# Fitting a helical minibinder to the sheet of a Cupriavidus adhesin

A β-sheet poses a chemical problem for a helical binder. Most of its backbone hydrogen-bonding groups are already paired, so a partner must largely work with the side chains the strands display. On this Cupriavidus adhesin, those form a patchwork of aliphatic groups and tyrosine rings, interspersed with glycines and polar residues.

The target sequence, possibly one domain of the protein: MAGKDGDRRITGVAEGTAPTDAVNVNQLNRISQGIDQKFAGMDSRIRAVENRSNAGIASAMAMAGLPQAYLPNKSMVAIGAATFNGETGYALGLSRVSDNGSWIYKASGAASSRGDYGGAVGVGYQW

The starting minibinder, 63 residues long: DMSVEEMVAEVRELFGQGFEFLDRLAKKVRKAGTPDAPEKLRAIENMAEAVERAEKIFIGILQ

Predicted structure:
Amino acid sequence: MAGKDGDRRITGVAEGTAPTDAVNVNQLNRISQGIDQKFAGMDSRIRAVENRSNAGIASAMAMAGLPQAYLPNKSMVAIGAATFNGETGYALGLSRVSDNGSWIYKASGAASSRGDYGGAVGVGYQW
Amino acid sequence: DMSVEEMVAEVRELFGQGFEFLDRLAKKVRKAGTPDAPEKLRAIENMAEAVERAEKIFIGILQ
């Protein structure tokens, strides 16, 4: 039933509590504000994950750039660094070639600018 | 050729040298005392943890 001066409001509505109660505007606004706050929190978490992921990529790139020992009966300690999308990674490599040159052992550890870290190992045989 | 025991010994020696290198690097960073020293030390500590875990994996593969 529209009023003579346009739309009519339902006023004096108490806050609904039962499943079949009406919801008033204050309840709706409160819910909407709560939803907005949750979305803002989720967006912040997503950005944090992106930054940590980029930092992890940088640390992997640092590992990929490490040189290794290539002479028989020699060992190497190597350091690498890399950047990716504004994040930084650091890596340490350890490697050795066996006495006759046939076996190569390598290991690496990396750390990201966001505090994550990881390692890798490998062994090779050449003839 | 090389035995598993010999490979394990060489791997442990290599990792020991790596940990010694990281310790020397950490001492130099502390002595320098630059504003970014805490960040550098955290990176060194994380690399040491990563290398330690890598050592355990490597030894486990060989055995």

All structures and binding outcomes here were predicted by computer, and none was measured. Each step made one or two substitutions in the current lead, the highest-ranked design up to that point.

## The contact faces of the two helices

Step 1 combined Gly18Leu in binder helix 1 with Ala54Tyr in helix 2. In the prediction, the variant seemed to bind far less strongly than the starting design. Binder Gly18 had only grazed target Leu92 and Leu94, while binder Ala54 lay just within reach of target Ser108, Ala120 and Val121. The variant could not be placed reliably on the target. Crowding was a plausible cause, although the two enlargements could not be judged separately.

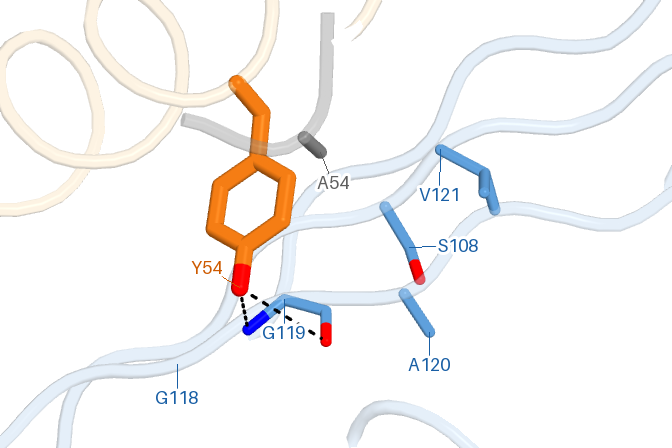
Binder Ala54Tyr near target Ser108, Ala120 and Val121, with the old side chain in gray, the new one in orange and target residues in blue. Dashes in these pictures mark polar contacts in a single prediction; the text follows the consensus of the predictions, so the two can differ.

Step 2 made Glu10Tyr in helix 1, a variant expected to come out behind the current lead if tested. Binder Glu10 had formed a salt bridge with target Arg96. No dependable bound structure emerged, but a neutral phenol cannot supply a carboxylate's charge, so loss of that pairing probably contributed.

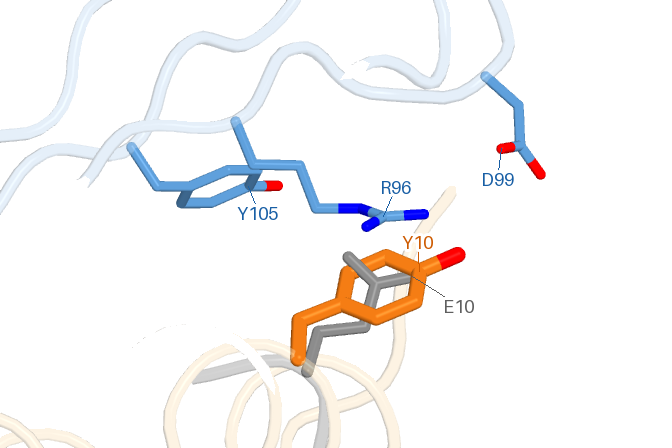
Binder Glu10Tyr with target Arg96, Asp99 and Tyr105.

Step 3 built Ala54Phe from the current lead and gave a far weaker predicted binder. The original methyl group had sat near target Ser108, Ala120 and Val121. The ring's position remained uncertain, but this single substitution suggested that the helix ran too close to the sheet there to admit an aromatic group.

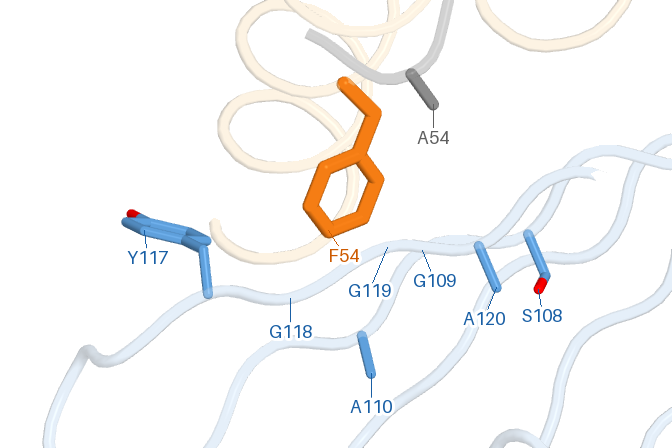
Binder Ala54Phe with target Ser108, Gly109, Gly119 and Ala120.

Step 4 introduced Met47Trp in helix 2, and modelled binding appeared far weaker than that of the current lead. Binder Met47 had rested against target Tyr90, Ala91 and Ala110. Methionine can bend to follow such a surface, whereas a broad, rigid indole presumably could not. There was no trustworthy model of the complex to confirm this.

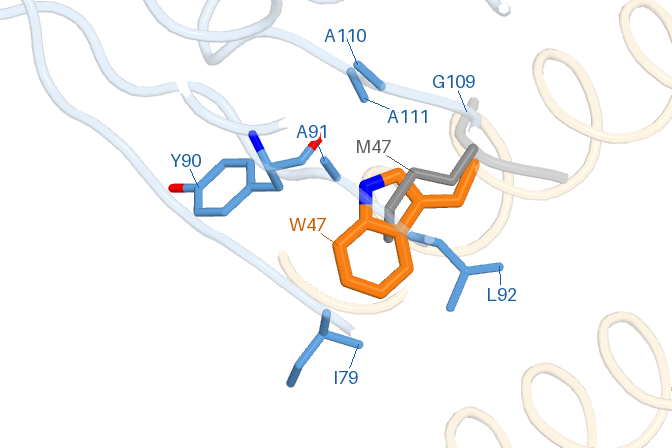
Binder Met47Trp among target Tyr90, Ala91, Leu92 and Ala110.

Step 5, Leu14Gly in helix 1, was predicted to trail the current lead in a binding test. Binder Leu14 had packed against target Leu94 and Ser95, and the variant's placement was unresolved. Glycine both removes a nonpolar side chain and makes a helix more flexible, and either effect could have explained the decline.

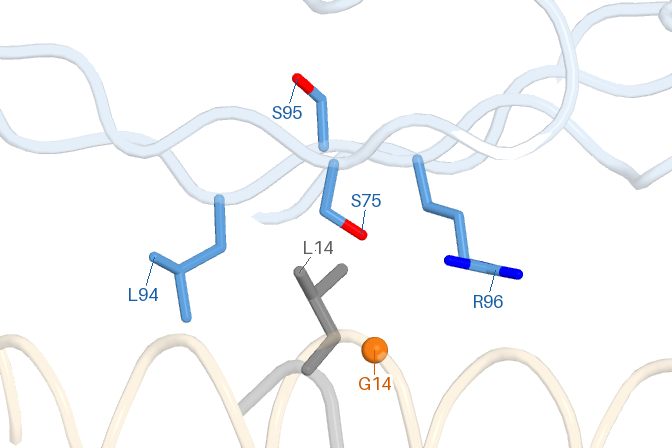
Binder Leu14Gly beside target Leu94 and Ser95.

Step 6 derived Phe21Trp from the current lead, and the variant was computed to be the weaker binder. From helix 1, Phe21 had covered a hydrophobic patch formed by target Val77, Ile79 and Leu92. The new contacts could not be established. Since tryptophan remains aromatic, the result suggested that the size or shape of the ring also mattered.

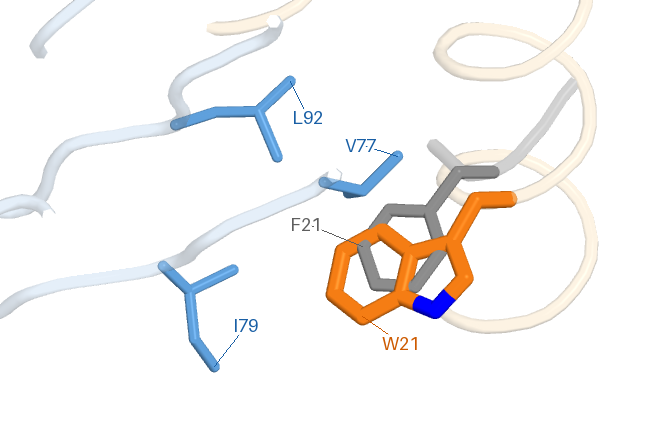
Binder Phe21Trp with target Val77, Ile79 and Leu92.

Step 7 paired Met2Val, in the binder's N-terminal loop, with Ala54Trp. The variant seemed, by computation, to bind far less strongly than the current lead. Binder Met2 had merely brushed target Tyr105, and no convincing bound arrangement was found for the pair. A cost from valine could not be excluded, but the decline matched those of the other variants with a ring at binder position 54.

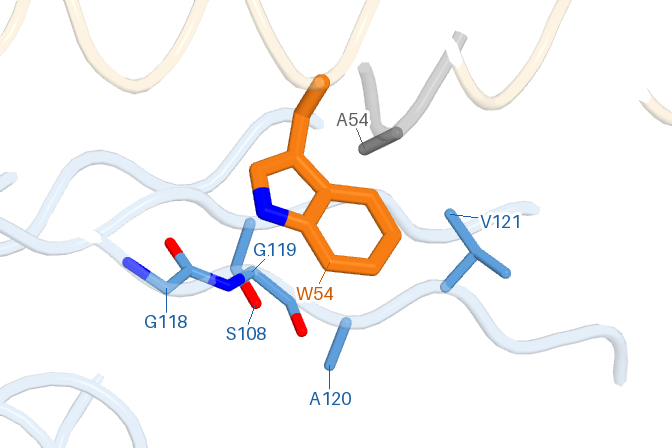
Binder Ala54Trp near target Ser108, Gly119, Ala120 and Val121.

## The hydrophobic patches and their polar borders

Step 8 joined Leu25Val in helix 1 to Phe58His in helix 2, a combination expected to fall behind the current lead. Binder Leu25 had made only glancing contact with target Ile79, whereas binder Phe58 had lain against target Tyr105, Val121 and Val123. A polar imidazole may have suited that patch poorly, but with paired substitutions and no reliable structure, the cause stayed open.

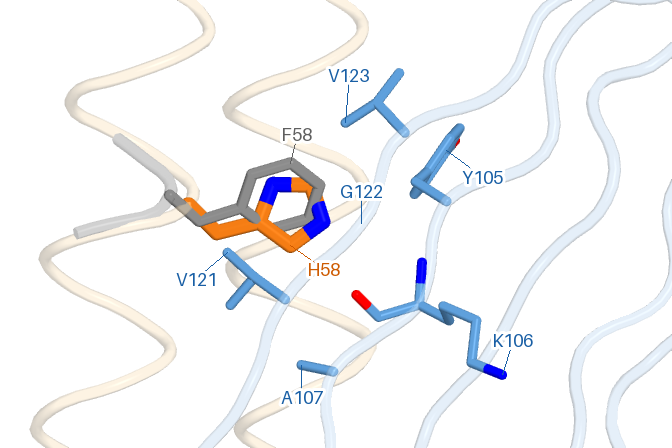
Binder Phe58His with target Tyr105, Val121 and Val123.

Step 9 placed Phe21Glu in the current lead and produced a weaker predicted binder. The phenyl ring that had met target Val77, Ile79 and Leu92 gave way to a carboxylate whose location was uncertain. Burying a charge on aliphatic side chains costs hydration without offering a partner, which was a likely explanation.

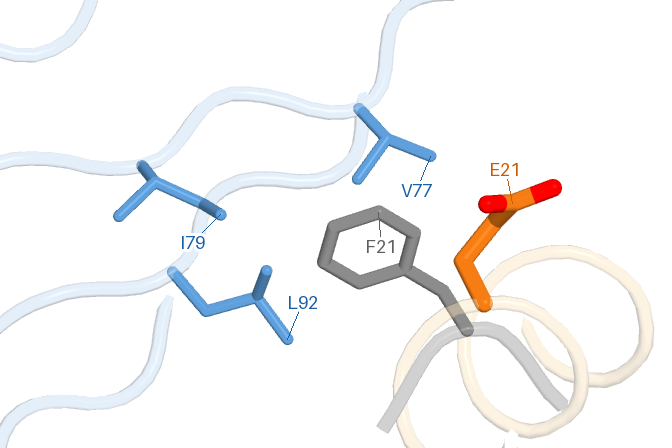
Binder Phe21Glu with target Val77, Ile79 and Leu92.

Step 10 combined Leu14Ile and Leu25Val, and the variant appeared in the model to bind less strongly than the current lead. Binder Leu14 had contacted target Leu94 and Ser95, and binder Leu25 had skimmed target Ile79. Their replacements could not be positioned with confidence. Both branch at the β-carbon, which may have altered packing or strained helix 1 even though they remained hydrophobic.

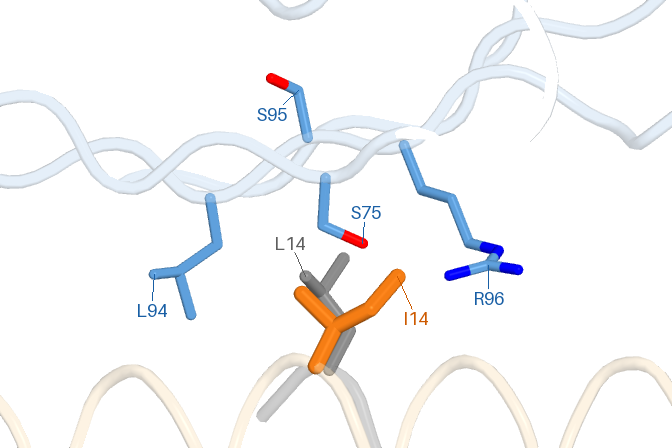
Binder Leu14Ile beside target Leu94 and Ser95.

Step 11 made Phe58Met, which was predicted to come out ahead of the current lead if tested. Binder Met58 kept the ring's contacts with target Tyr105 and Val121 but not with Val123. Elsewhere, binder Glu10 gained packing against target Arg96, and binder Ala50 lost it against target Tyr117. These contacts did not clearly explain the gain, though a flexible thioether may have let the helices settle more comfortably. This variant became the current lead.

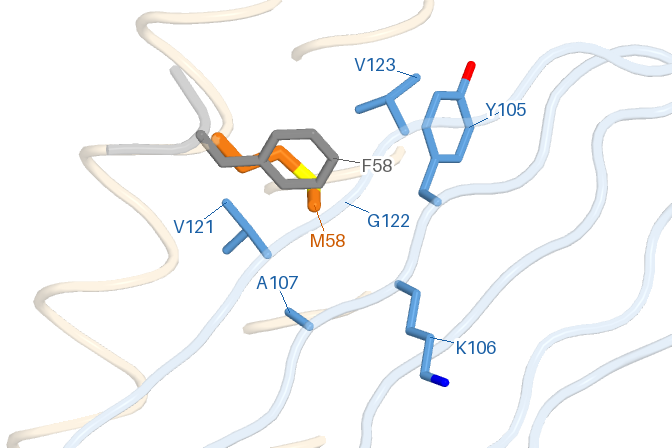
Binder Phe58Met with target Tyr105, Val121 and Val123.

Step 12 added Glu10Tyr and Arg53Phe to the new lead, yielding a far weaker computed binder. Binder Glu10, although close to the like charge of target Asp99, had packed and formed a salt bridge with target Arg96. Binder Arg53, in helix 2, had by then only grazed target Tyr117. The new complex was too uncertain to interpret. Loss of the salt bridge probably contributed again, while the share due to Arg53Phe was unknown.

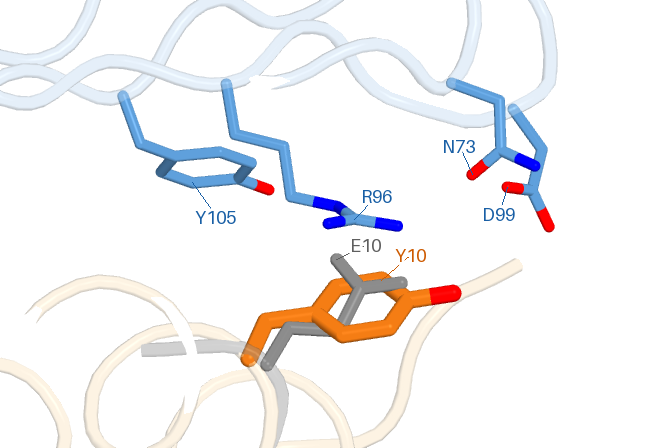
Binder Glu10Tyr with target Asn73, Arg96, Asp99 and Tyr105.

## The middle of helix 2 and the glycine-rich strands

Step 13 introduced Val51Thr, and the variant seemed in the prediction to bind more strongly than the current lead. Binder Val51 had sat at the edge of contact with target Leu92, Leu94 and Gly109, whereas threonine packed against that same Leu92. Binder Ala50 regained target Tyr117, while binder Phe21 lost its packing with target Ile79. Threonine resembles valine in shape, with a hydroxyl replacing a methyl, so a small adjustment in seating was a plausible cause. The substitution was carried forward with Phe58Met.

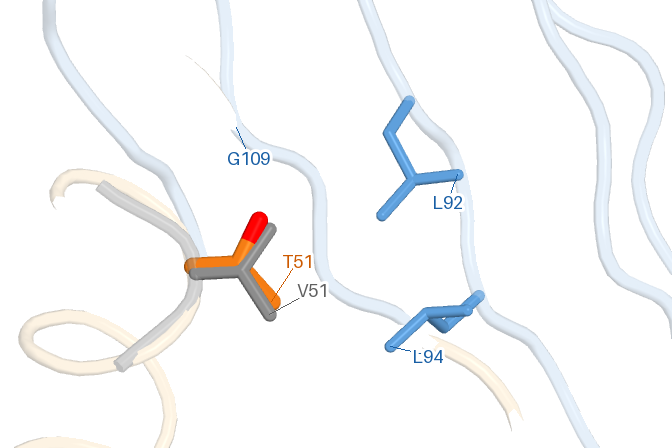
Binder Val51Thr near target Leu92, Leu94 and Gly109.

Step 14 combined Met47Gln and Ala50Tyr, a variant expected to finish far behind the current lead. Binder Met47 had spanned target Tyr90, Ala91, Leu92 and Ala110, but glutamine packed only against target Gly109. Binder Ala50 had rested on target Gly109, Tyr117 and Gly118. The tyrosine replacing it lay against target Ser108, Gly109 and Gly119 and hydrogen-bonded to the backbone of Ser108 and Ala120.

The changes reached well beyond these positions. Binder Glu10 traded its salt bridge for contacts with target Ser98 and the Asp99 backbone, binder Met2 reached target Asn100, and binder Ala43 left target Tyr90. The binder had apparently shifted, and the new hydrogen bonds seemed not to repay the lost packing and charge pairing.

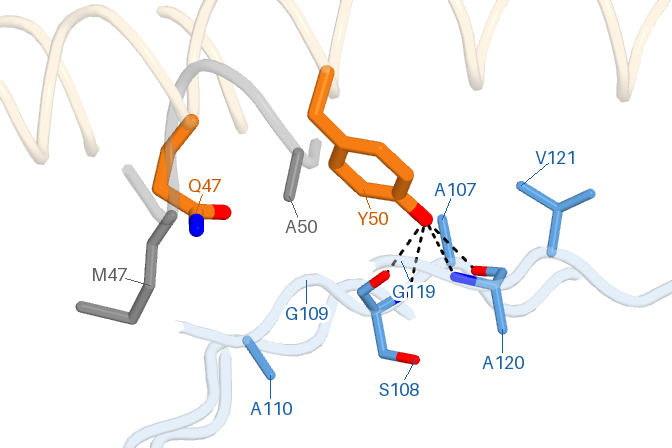
Binder Met47Gln and Ala50Tyr with target Ser108, Gly109, Ala110, Gly119 and Ala120.

Step 15 built Asn46Lys and Ala50Val into the current lead, and the product was the weaker predicted binder. Lysine kept binder Asn46's contact with target Tyr117 but lost its hydrogen bond to the backbone of target Gly115. Binder Val50, although larger than alanine, only brushed target Gly109, Gly118 and Gly119. Binder Met2 and Glu10 changed partners as in step 14, and binder Ala43 and Met47 both lost target Tyr90. The recurring shift suggested that bulk at position 50 displaced the helix, though neither step isolated that effect.

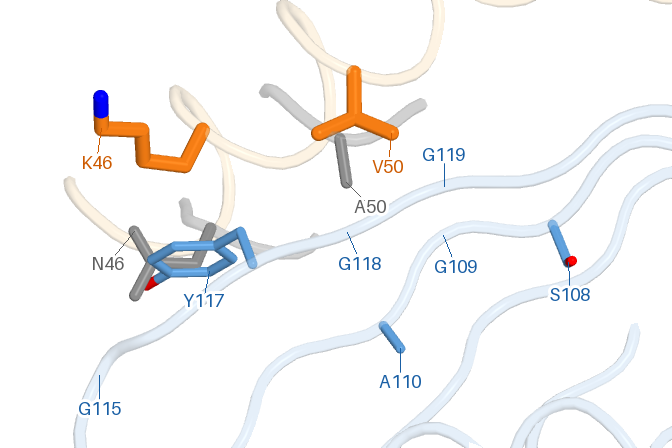
Binder Asn46Lys and Ala50Val with target Gly109, Gly115, Tyr117 and Gly118.

Step 16 made Glu49Phe, and modelled binding seemed about as strong as that of the current lead. Both side chains leaned on target Tyr117, while binder Met7 lost contact with target Tyr105. An aromatic neighbor for target Tyr117 apparently offered no net advantage, and the substitution was not kept.

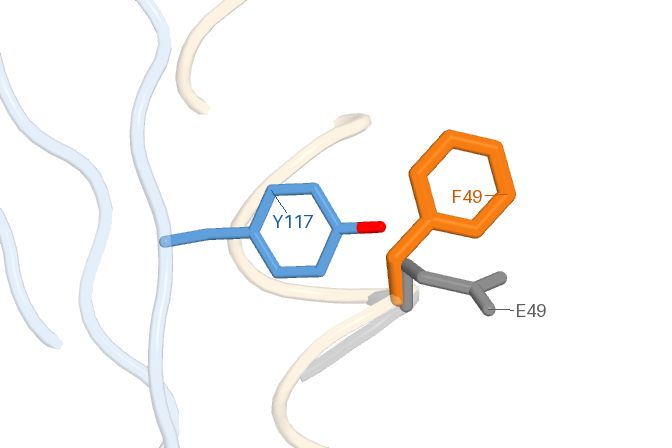
Binder Glu49Phe beside target Tyr117.

Step 17 paired Glu49Lys with Ala54Asp, and the variant was predicted to come out ahead of the current lead. Binder Lys49 preserved the contact with target Tyr117. Where alanine had scarcely reached the sheet, binder Asp54 packed against target Gly119 and Val121 and hydrogen-bonded to the backbone of Ala120. Binder Ile57 also gained target Val121, while binder Ala50 lost target Tyr117. A short carboxylate plausibly reached an available backbone group where a ring could not fit, but neither substitution was tried alone, so the credit belonged to the pair. Both were retained.

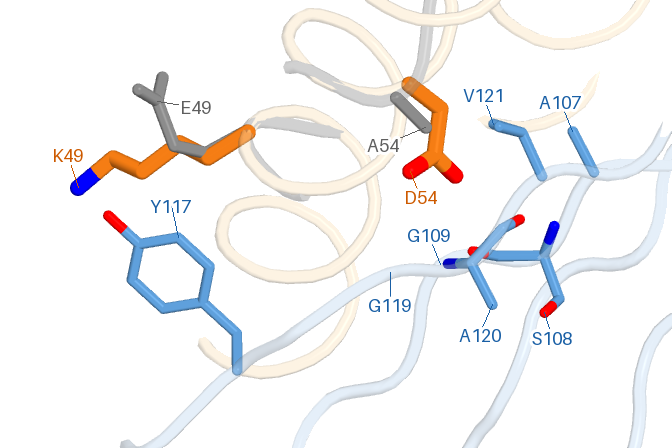
Binder Glu49Lys and Ala54Asp with target Tyr117, Gly119, Ala120 and Val121.

## The interface as a whole

The best design overall carried Glu49Lys, Val51Thr, Ala54Asp and Phe58Met. Its predicted binding ranked far above that of the starting design, and its interface was modelled with confidence.

Its sequence: DMSVEEMVAEVRELFGQGFEFLDRLAKKVRKAGTPDAPEKLRAIENMAKATERDEKIMIGILQ

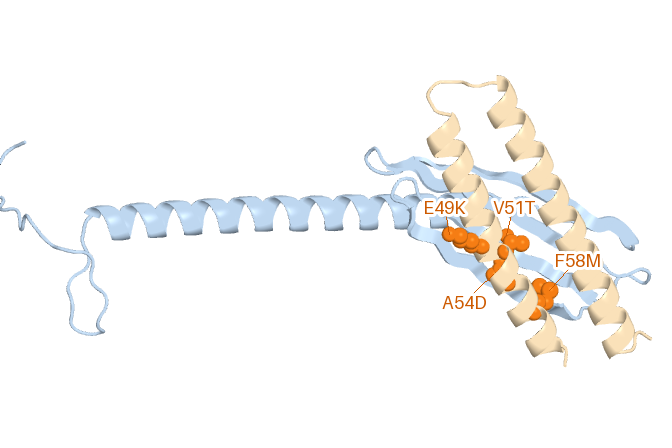
The whole final complex, with the target in pale blue, the binder in pale orange and the side chains that differ from the start as orange spheres.

On helix 1, the predictions favored Glu10 paired with target Arg96, Leu14 against target Leu94 and Ser95, and Phe21 over target Val77, Ile79 and Leu92. Binder Met7, Val11, Phe15 and Leu22 extended this face but were never varied.

On helix 2, they favored flexible methionines at positions 47 and 58, against the patches around target Tyr90 and Tyr105 respectively. Near the glycine-rich strands they preferred compact binder residues: Ala50 and Thr51 for close packing, and Asn46 and Asp54 for hydrogen bonds to the target backbone. Binder position 49 appeared permissive, with lysine in the best combination.

The predictions argued against aromatic rings at binder position 54, tryptophan at 21 or 47, glycine at 14, a negative charge at 21 and removal of the charge at 10. Less directly, they also disfavored extra bulk at 50. Overall, they favored a binder that covered the target's hydrophobic patches with well-fitted nonpolar groups and met its exposed backbone with short side chains.